# Substitutions in a minibinder against ribonuclease BN

The target was ribonuclease BN, a tRNA processing enzyme from Desulfovibrionaceae.

Target sequence: MYIRCWGARGSIPVSGPEYIKYGGDTACLEIRTGNSDSVVIVDAGSGVRPLSNSLIREERREYTFLFTHAHWDHILGFPFFKPLYLRDSVIDLYGCPTTQGNMQTLLARTMSAPYFPVPFDELRADIRYGEFCRDAMMLDGMRVECIPLSHPNMGVGFRFSEGDTSFVFLTDNELGHVHRGGRDFSEYVAFCAGADLLLHDAEYLPEEYPQRKGWGHSSFDQVVELALAADVGTLGLFHHNQDRVDADVDDIVARCRALLVERGSDMKCFGVSQTWTTRL

Starting binder: SADDVPGLTPEQRARFRQQFEEARALFRRAVRTDDEGLRMEAFDILNDVANQSPAANQFVFLYMPEVAQENQ

The predicted pose of the binder on its target:
């Protein structure tokens, strides 16, 4: 299983000389299956634009999207996915309906005038919609499981398994508060249990969280507690607050590593950058 | 806002706004005429702006919702 991050920023795209290390593009992951090299894209934040530029050079016809939810920073890049405009492209979209509608409707709203100049129903790709709210599916030999997020207006997180390897992606998940339709801490521990890699939303400092309770994100100490309780191999911090420069993210990573040492753990921890890759 | 993106000159900002409006006009014509070549041209205008720099990329994504706001 190959994984590349194309955007790890929360809320809106940012730029500047102090954002170079972790990047300013919003949520987008590329996952490739081990032996078949099938492409799965998780969320279409602004990072999907450079991913699209990379993929078009490969002359691919088929693409799969998994959406965690439909907040702006996870869908705003979708109009910049160049295969949408090609008749030969086949695009499978999976998401879970929210209180605001299904993924097709929410993406169409992003691409309606005046937000973007091309209506969604004028795209030329063969776009196929599926709902994925429960249980598991197989994507070209990779098993994908989902879990409801603890987040305003709901969402889903994912567990990817291929052979003996596993990867969990939980963005926009509030561990300190159970939103309607979400799960409690012990249920997220069970979902993450024994994963080789966990990427989790860590938008807040512990000192910020009391004023941010109920806003749909976690503080990094809560994320470390989850990772320890689930006995994950590596923890990656995701969804960096739009105002955190590279030095701020470096400090968060250092504080997370110090917490792990204090707890007697040798778990690896890092901040996800928009150039980060791994092979599990 | 798009006007607050650091590292862009006033001339660059004005040019990028003009390119966004040009792309909008081409997309509208492409839909009206069902012309795949015009859709690709309109896409390439915006993508080429965003490819210039991280600041240009940020500008494009911040400008989209500003254009979308009501003019009331």
């Amino acid at each position: 299983m190959y994984i590349r991050c194309w955007g790890a920023r929360g809320s809106i795209p940012v730029s500047g000389p102090e954002y170079i290390k972790y990047g300013g593009d919003t949520a987008c992951l590329e996952i490739r299956t081990g032996n078949s090299d099938s492409v799965v894209i998780v969320d279409a934040g602004s990072g999907v634009r450079p991913l699209s530029n990379s993929l078009i050079r490969e002359e691919r016809r088929e693409y799969t999207f998994l959406f965690t939810h439909a907040h702006w920073d996870h869908i705003l890049g979708f109009p910049f996915f160049k295969p949408l405009y090609l008749r030969d492209s086949v695009i499978d979209l999976y998401g879970c309906p929210t209180t605001q509608g299904n993924m097709q409707t929410l993406l169409a709203r992003t691409m309606s005038a005046p937000y973007f100049p091309v209506p969604f129903d004028e795209l030329r790709a063969d776009i196929r919609y599926g709902e994925f709210c429960r249980d598991a599916m197989m994507l070209d030999g990779m098993r994908v499981e989902c879990i409801p997020l603890s987040h305003p207006n709901m969402g889903v997180g994912f567990r990817f398994s291929e052979g003996d390897t596993s990867f969990v992606f939980l963005t926009d998940n509030e561990l300190g508060h159970v939103h309607r339709g979400g799960r409690d801490f012990s249920e997220y521990v069970a979902f993450c249990a024994g994963a080789d890699l966990l990427l989790h939303d860590a938008e807040y400092l512990p000192e910020e969280y009391p004023q941010r309770k109920g806003w749909g994100h976690s503080s990094f100490d809560q994320v470390v507690e989850l990772a320890l309780a689930a006995d994950v191999g590596t923890l990656g911090l995701f969804h960096h607050n739009q105002d955190r420069v590279d030095a701020d993210v470096d400090d968060i990573v250092a504080r997370c590593r110090a917490l792990l040492v204090e707890r007697g753990s040798d778990m690896k921890c890092f901040g996800v950058s928009q150039t980060w890759t791994t092979r599990l | 806002s798009a006007d607050d993106v650091p590292g862009l000159t006033p001339e660059q900002r004005a040019r990028f706004r003009q390119q966004f409006e040009e792309a909008r006009a081409l997309f509208r014509r492409a839909v009206r005429t069902d012309d795949e070549g015009l859709r690709m041209e309109a896409f390439d205008i915006l993508n080429d702006v965003a490819n210039q720099s991280p600041a240009a990329n940020q500008f494009v994504f911040l400008y989209m919702p500003e254009v979308a706001q009501e003019n009331q």

All structures and binding changes described here were predicted by computation, and none was observed in an experiment.

## 1. V60A/L62F/V67L

V60A/L62F/V67L ranked far below the starting design, which remained the template. In helix 3 of the binder, Val60 had rested on the target's Phe80, Val67 had grazed Pro114, and Leu62 had made no lasting contact. The mutant could not be placed reliably on the target. Shortening Val60 may have removed useful nonpolar surface, but the three effects could not be separated.

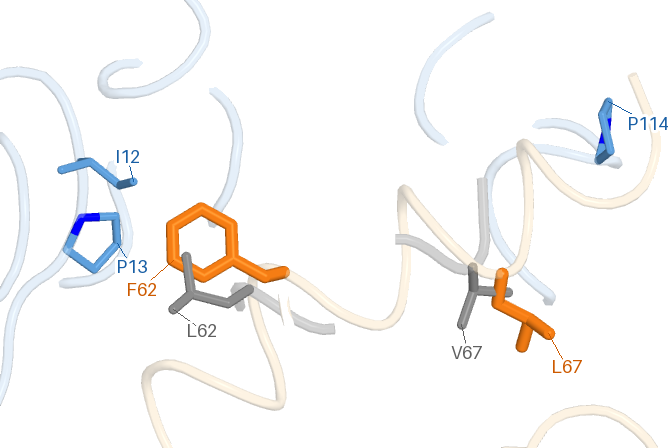
L62F and V67L with the target's Ile12, Pro13 and Pro114, showing old side chains in gray, new ones in orange and target residues in blue. Throughout, dashed lines are the polar contacts of just the one model drawn; the discussion ignores those that don't recur across predictions.

## 2. M64W/A68V

The calculation strongly disfavored M64W/A68V. On helix 3, Met64 had lain against the target's Phe80 and Phe116, and Ala68 against Pro114 and Tyr115. Both replacements were bulkier, and no dependable complex emerged. Crowding was one possible cause, particularly from the large, rigid ring system of tryptophan.

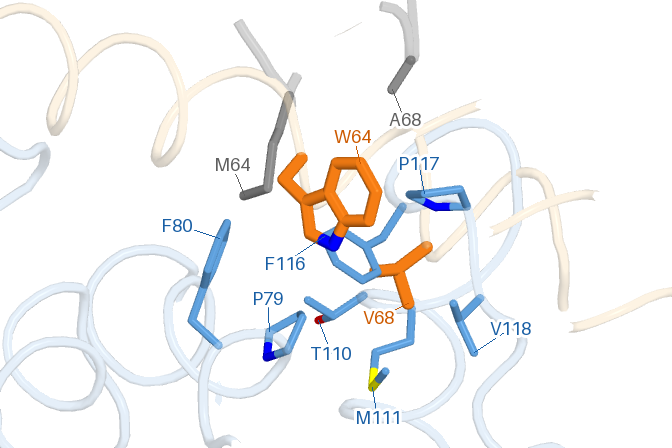
M64W and A68V laid onto the template's pose, near the target's Phe80, Met111 and Phe116.

## 3. R24I/F61V

R24I/F61V was expected to be a much weaker binder. Arg24 in helix 1 had touched the target's Pro117, while Phe61 in helix 3 had sat among Pro13, Ser46, Arg49, Leu76, Gly77 and Phe80. The mutant's binding mode was uncertain. Valine was probably too small to fill the space of the phenyl ring, although R24I may also have contributed.

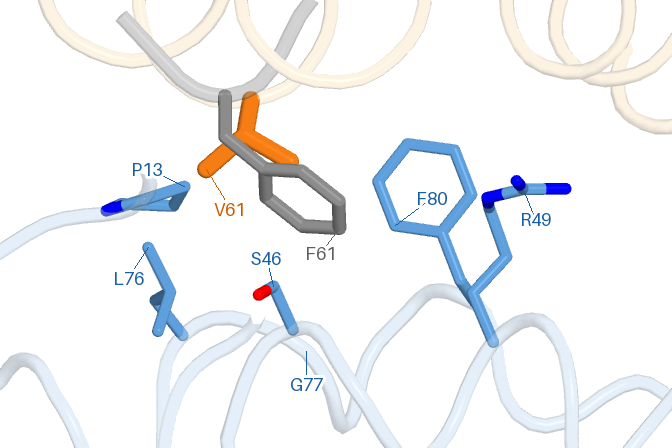
F61V laid onto the template's pose, among the target's Pro13, Ser46, Arg49, Leu76, Gly77 and Phe80.

## 4. D44L/L62V

With D44L/L62V, the modelled interaction became much weaker. Asp44 in helix 2 had formed a salt bridge with the target's Lys82, which leucine could not replace, whereas Leu62 had no steady partner on the target. Again the complex could not be modelled with confidence. The missing charge may have mattered, or the β-branched valine may have unsettled helix 3.

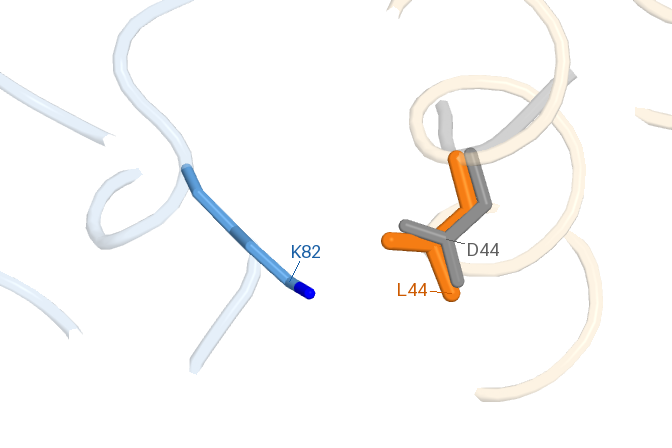
D44L laid onto the template's pose, beside the target's Lys82.

## 5. N47D/P65Q

N47D/P65Q ranked higher and became the template. Asn47 in helix 2 had hydrogen-bonded to the target's Arg49 and Asn53. Aspartate, similar in shape but negatively charged, formed salt bridges with Arg49 and Lys82, a plausible source of the gain. Gln65 only brushed the target's Trp72, where Pro65 had packed, but removing a proline may have steadied helix 3.

Elsewhere, the binder's Arg24 shifted from the target's Pro117 to Tyr115 and the Pro114 backbone. Its Phe20 also reached Tyr115, while its Val31 and Arg39 lost contact with Glu122.

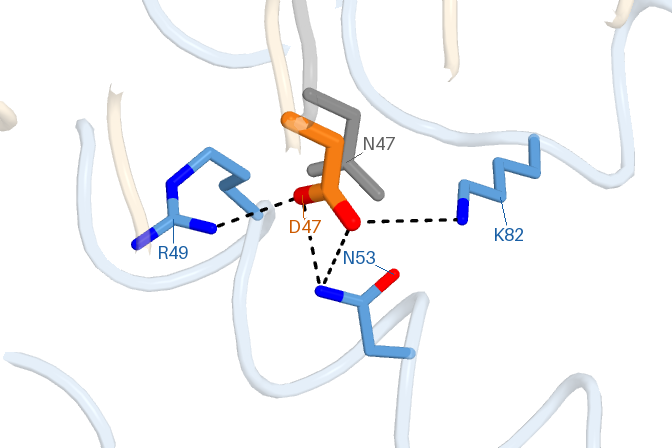
N47D with the target's Arg49, Asn53 and Lys82.

## 6. F43W/L46Y/M64E

F43W/L46Y/M64E fell far below the new template in rank. In helix 2, Trp43 kept the contacts of Phe43 with the target's Phe80, Lys82 and Tyr85 and added Pro79. Tyr46 retained Phe80 but lost Phe116. Met64 had nestled among the target's Trp72, Leu76, Phe80, Tyr115 and Phe116, whereas Glu64 only skimmed the last three. Placing a carboxylate in this hydrophobic patch was a likely cost, though it was not tested alone.

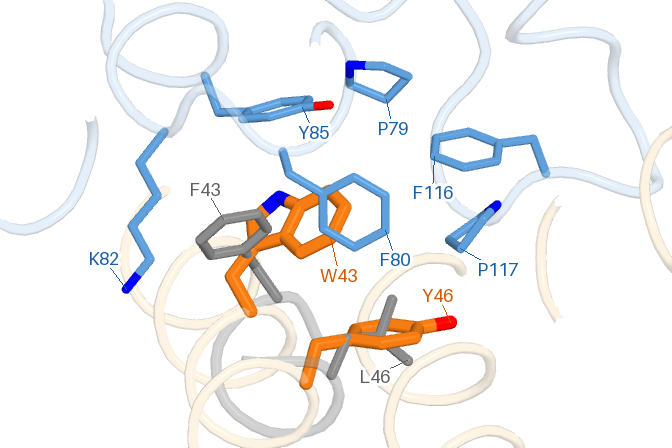
F43W and L46Y with the target's Pro79, Phe80, Lys82, Tyr85 and Phe116.

## 7. R39Y/V60L/A68I

The calculation favored R39Y/V60L/A68I, and all three substitutions entered the template. Arg39 in helix 2 had been close to the target's Arg124, a like charge. Tyrosine removed that pairing and lay against Tyr85 and Val118. In helix 3, Leu60 stayed on the target's Phe80, and Ile68 reached Trp72 as well as Tyr115.

Less repulsion and fuller nonpolar packing could both have helped. The binder's Asp34 also gained a salt bridge to the target's Arg87, and the mutant came out ahead despite losing those from Glu36 to Arg124 and from Asp44 to Lys82.

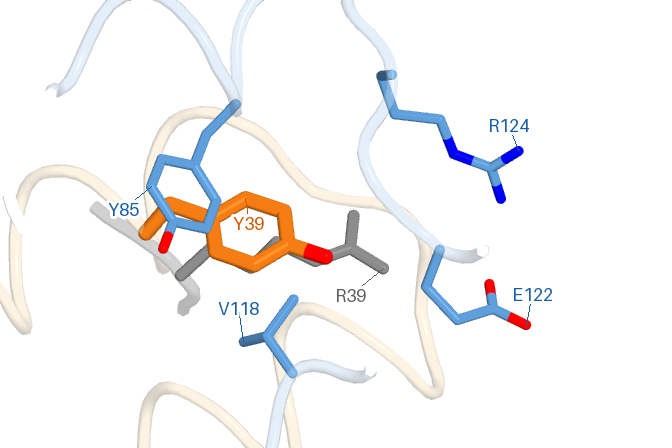
R39Y with the target's Tyr85, Val118, Glu122 and Arg124.

## 8. R24K/D47N

R24K/D47N was expected to bind more weakly than the template. Lys24 kept the contact with the target's Pro117 but lost arginine's packing against Tyr115 and its hydrogen bonds to the backbone of Pro114 and Tyr115. Asn47 offered only hydrogen bonds to Arg49 and Asn53, giving up the salt bridges to Arg49 and Lys82. The result agreed with mutant 5 in suggesting a preference for an acid at binder position 47, but the lost guanidinium group could also have explained it.

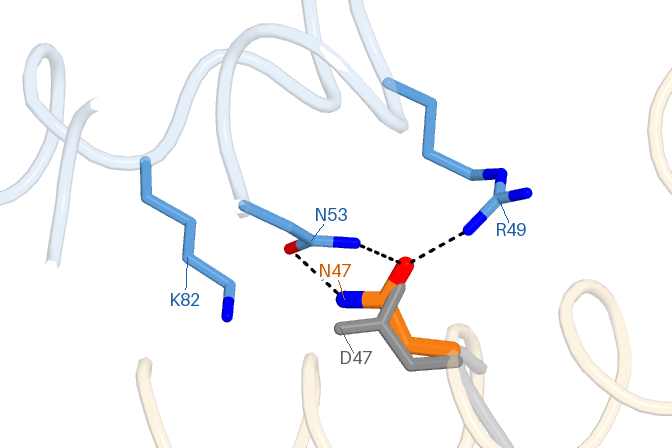
D47N with the target's Arg49, Asn53 and Lys82.

## 9. A50W/N57D

A50W/N57D ranked much lower. Trp50 in helix 2 added the target's Phe80 to alanine's contact with Arg49, while the neighboring binder residue Asn51 lost its hydrogen bond to Arg49. In helix 3, Asn57 had hydrogen-bonded to both Asp25 and Arg49 of the target. Asp57 made a salt bridge with Arg49 but brought a negative charge close to Asp25. A neutral amide probably suited these oppositely charged partners better, and the tryptophan may have crowded the site.

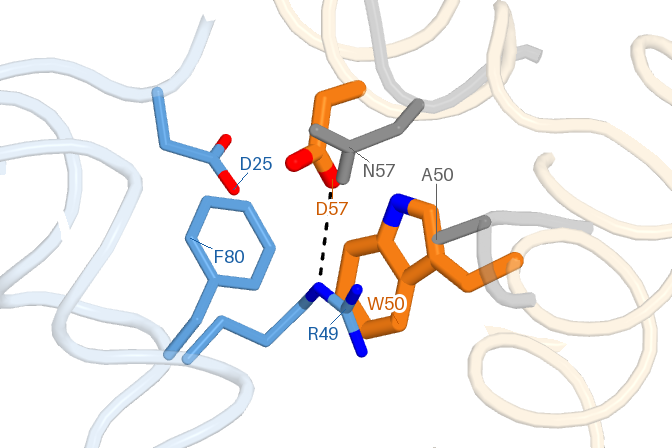
N57D and A50W with the target's Asp25, Arg49 and Phe80.

## 10. R28G/E36Q

R28G/E36Q left the ranking essentially unchanged and was not carried forward. Gly28 in helix 1 lost most of arginine's contact with the target's Pro117. Gln36 in helix 2 preserved glutamate's contacts with Leu86 and Arg87, including the hydrogen bond to the Arg87 backbone, and gained a hydrogen bond to its side chain. Either both positions were tolerant or the effects cancelled.

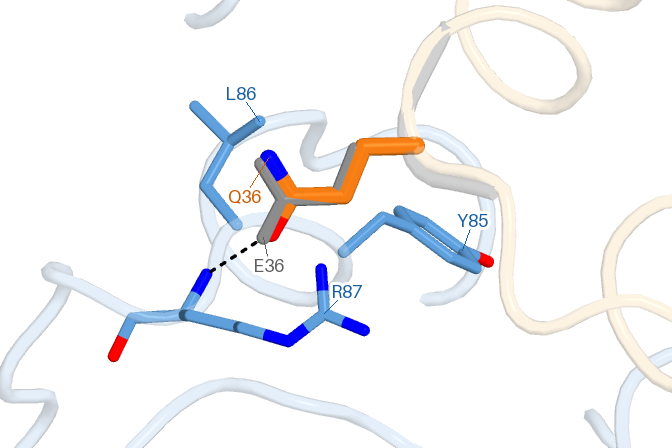
E36Q with the target's Tyr85, Leu86 and Arg87.

## 11. F43L/N57Q

The modelled interaction weakened with F43L/N57Q. Leu43 still touched the target's Lys82 and Tyr85 but no longer reached Phe80 or Phe116. Gln57 reproduced asparagine's hydrogen bonds to Asp25 and Arg49. The lost aromatic contacts therefore seemed the likelier cause, and a restored salt bridge from the binder's Asp44 to the target's Lys82 did not compensate.

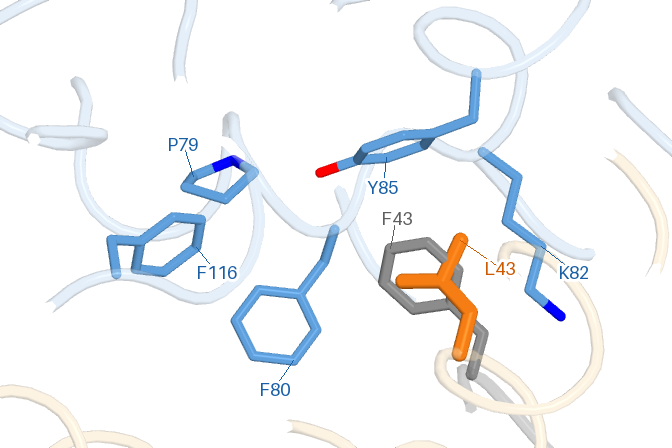
F43L with the target's Pro79, Phe80, Lys82, Tyr85 and Phe116.

## 12. F20L/A55N/Q58L

F20L/A55N/Q58L was disfavored by the calculation. In helix 1, Leu20 lost phenylalanine's faint contact with the target's Tyr115. In helix 3, Asn55 gained a hydrogen bond to Ser15, which alanine had only grazed. Leu58 still lay along the target's Pro13, Val14 and Ser15, but could not make glutamine's hydrogen bonds to the Pro13 and Ser15 backbone or the Ser15 side chain. Leaving these polar groups without their partner probably outweighed the new bond.

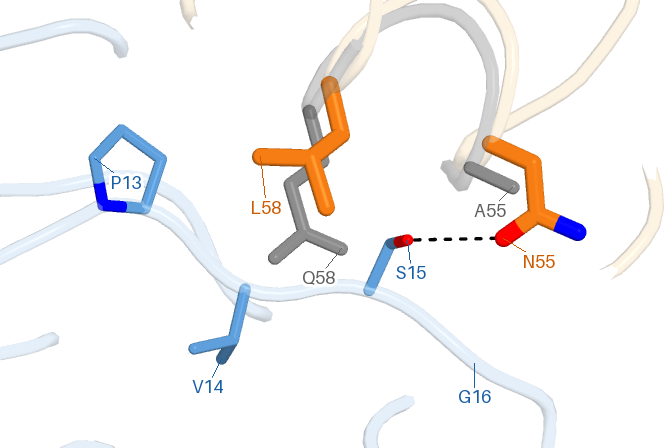
Q58L and A55N with the target's Pro13, Val14, Ser15 and Gly16.

## 13. N51A/I68V

N51A/I68V also ranked below the template. Alanine removed the hydrogen bond from position 51 in helix 2 to the target's Arg49 and found no other partner. The shorter Val68 kept the target's Tyr115 but fell short of Trp72. Each substitution gave up a contact, so either could have caused the decline.

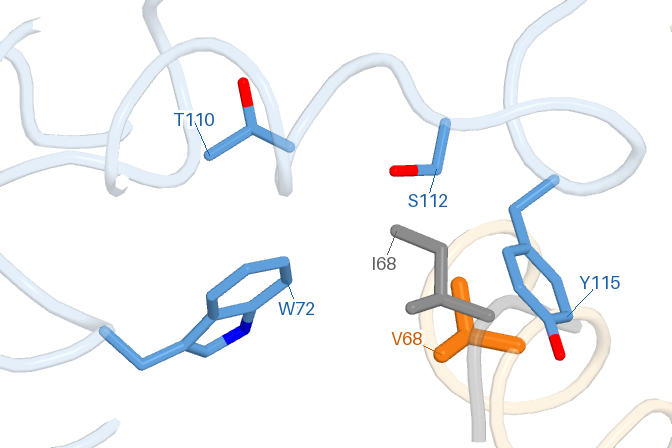
I68V with the target's Trp72, Thr110, Ser112 and Tyr115.

## 14. R24I/M40I

Predicted binding was far weaker for R24I/M40I. Ile24 retained only the target's Pro117, losing the Tyr115 contact and the backbone hydrogen bonds to Pro114 and Tyr115. Ile40 in helix 2 scarcely reached Lys82 and Leu86, against which methionine had packed. Both positions seemed to need a long, flexible side chain. Every mutant that replaced Arg24 had ranked lower, though each carried a second substitution.

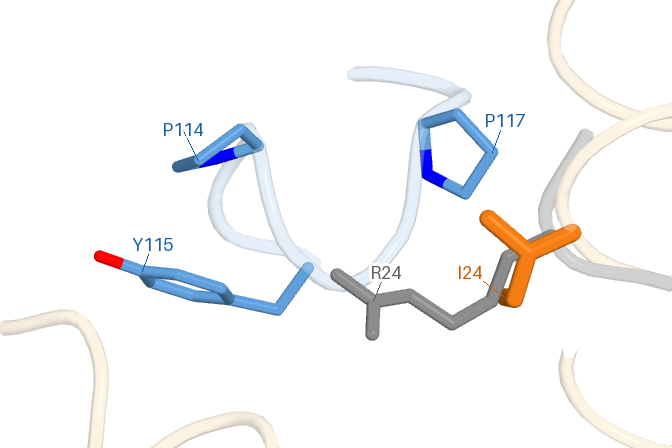
R24I with the target's Pro114, Tyr115 and Pro117.

## 15. A50S/F61W

A50S/F61W was expected to be a substantially weaker binder. Ser50 made looser contact with the target's Arg49 than alanine had. Trp61 kept phenylalanine's contacts with Pro13, Ser46, Leu76 and Phe80 and added Gly77. Nearby, however, the binder's Asp47 lost its hydrogen bond to the target's Asn53, and its Asn57 lost the one to Arg49. The larger ring may have displaced these neighbors. Together with mutant 3, this suggested a pocket sized for phenylalanine.

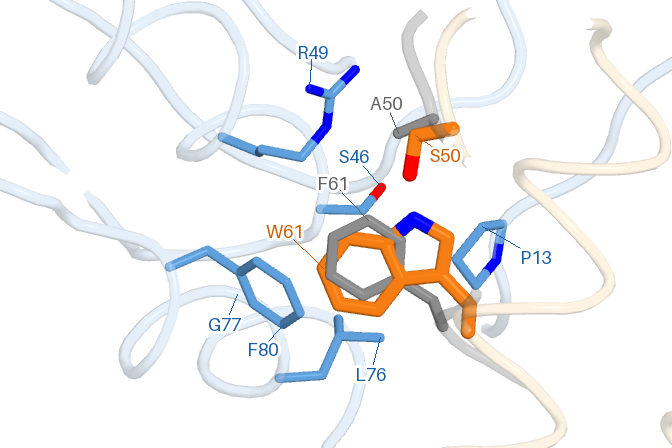
F61W and A50S with the target's Pro13, Ser46, Arg49, Leu76, Gly77 and Phe80.

## 16. N51D/M64F

N51D/M64F strengthened the modelled interaction and became the template. Asp51 turned the hydrogen bond with the target's Arg49 into a salt bridge, joining the binder's Asp47 at that arginine. Phe64 kept the target's Phe80 and exchanged methionine's contacts with Leu76 and Tyr115 for Phe116. A phenyl ring may have suited this aromatic patch by being nonpolar, unlike glutamate, and smaller than tryptophan. Neither substitution was tested alone.

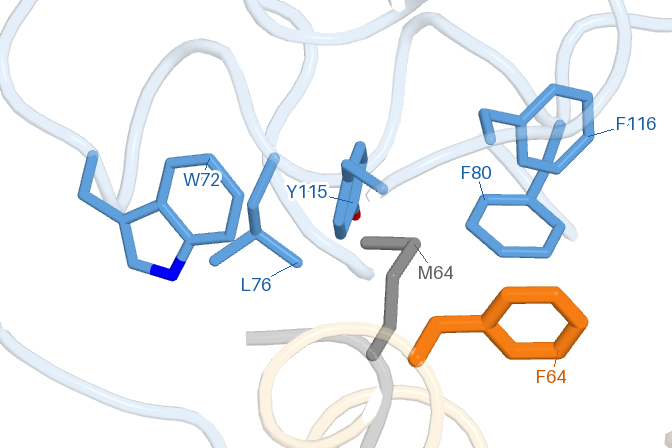
M64F with the target's Trp72, Leu76, Phe80, Tyr115 and Phe116.

## The resulting design

Mutant 16 was the best design overall. It carried R39Y/N47D/N51D/V60L/M64F/P65Q/A68I, ranked far above the starting binder and had a confidently predicted interface.

Final binder: SADDVPGLTPEQRARFRQQFEEARALFRRAVRTDDEGLYMEAFDILDDVADQSPAANQFLFLYFQEVIQENQ

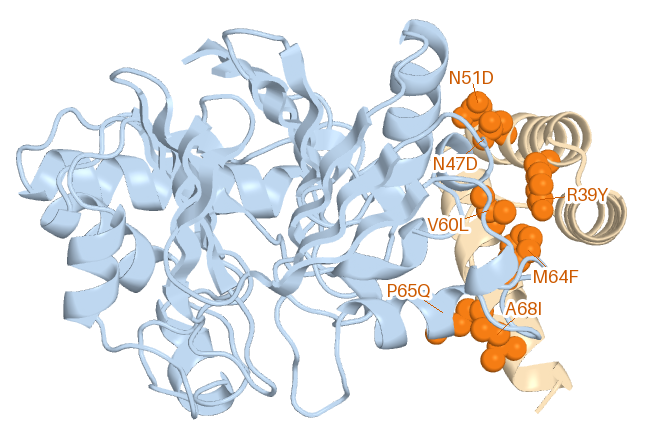
The whole final complex, with the target in pale blue, the binder in pale orange and the side chains that differ from the start as orange spheres.

## What the predictions favored

Because substitutions were always made in groups, these preferences were inferred from combined effects.

The predictions favored nonpolar side chains of matching size around the target's Phe80 and Phe116: phenylalanine at binder positions 43, 61 and 64, supported by leucine at 46 and 60. Ile68 against the target's Tyr115 and Tyr39 against Tyr85 and Val118 extended this surface, with Met40 resting on Lys82.

The target's basic residues were best met by acids, with the binder's Asp47 and Asp51 at Arg49, and Asp47 also at Lys82. Other polar sites favored specific hydrogen-bonding groups on the binder: a neutral amide at 57 between the target's Asp25 and Arg49, Gln58 along Pro13 to Ser15, and Arg24 at the backbone of Pro114 and Tyr115.

The calculation disfavored mutants with tryptophan at binder positions 43, 50, 61 or 64, smaller side chains at 43, 61 or 68, or a charge at 64. It also argued against swapping hydrogen-bonding groups for hydrocarbon and against placing like charges beside the target's Asp25 or Arg124.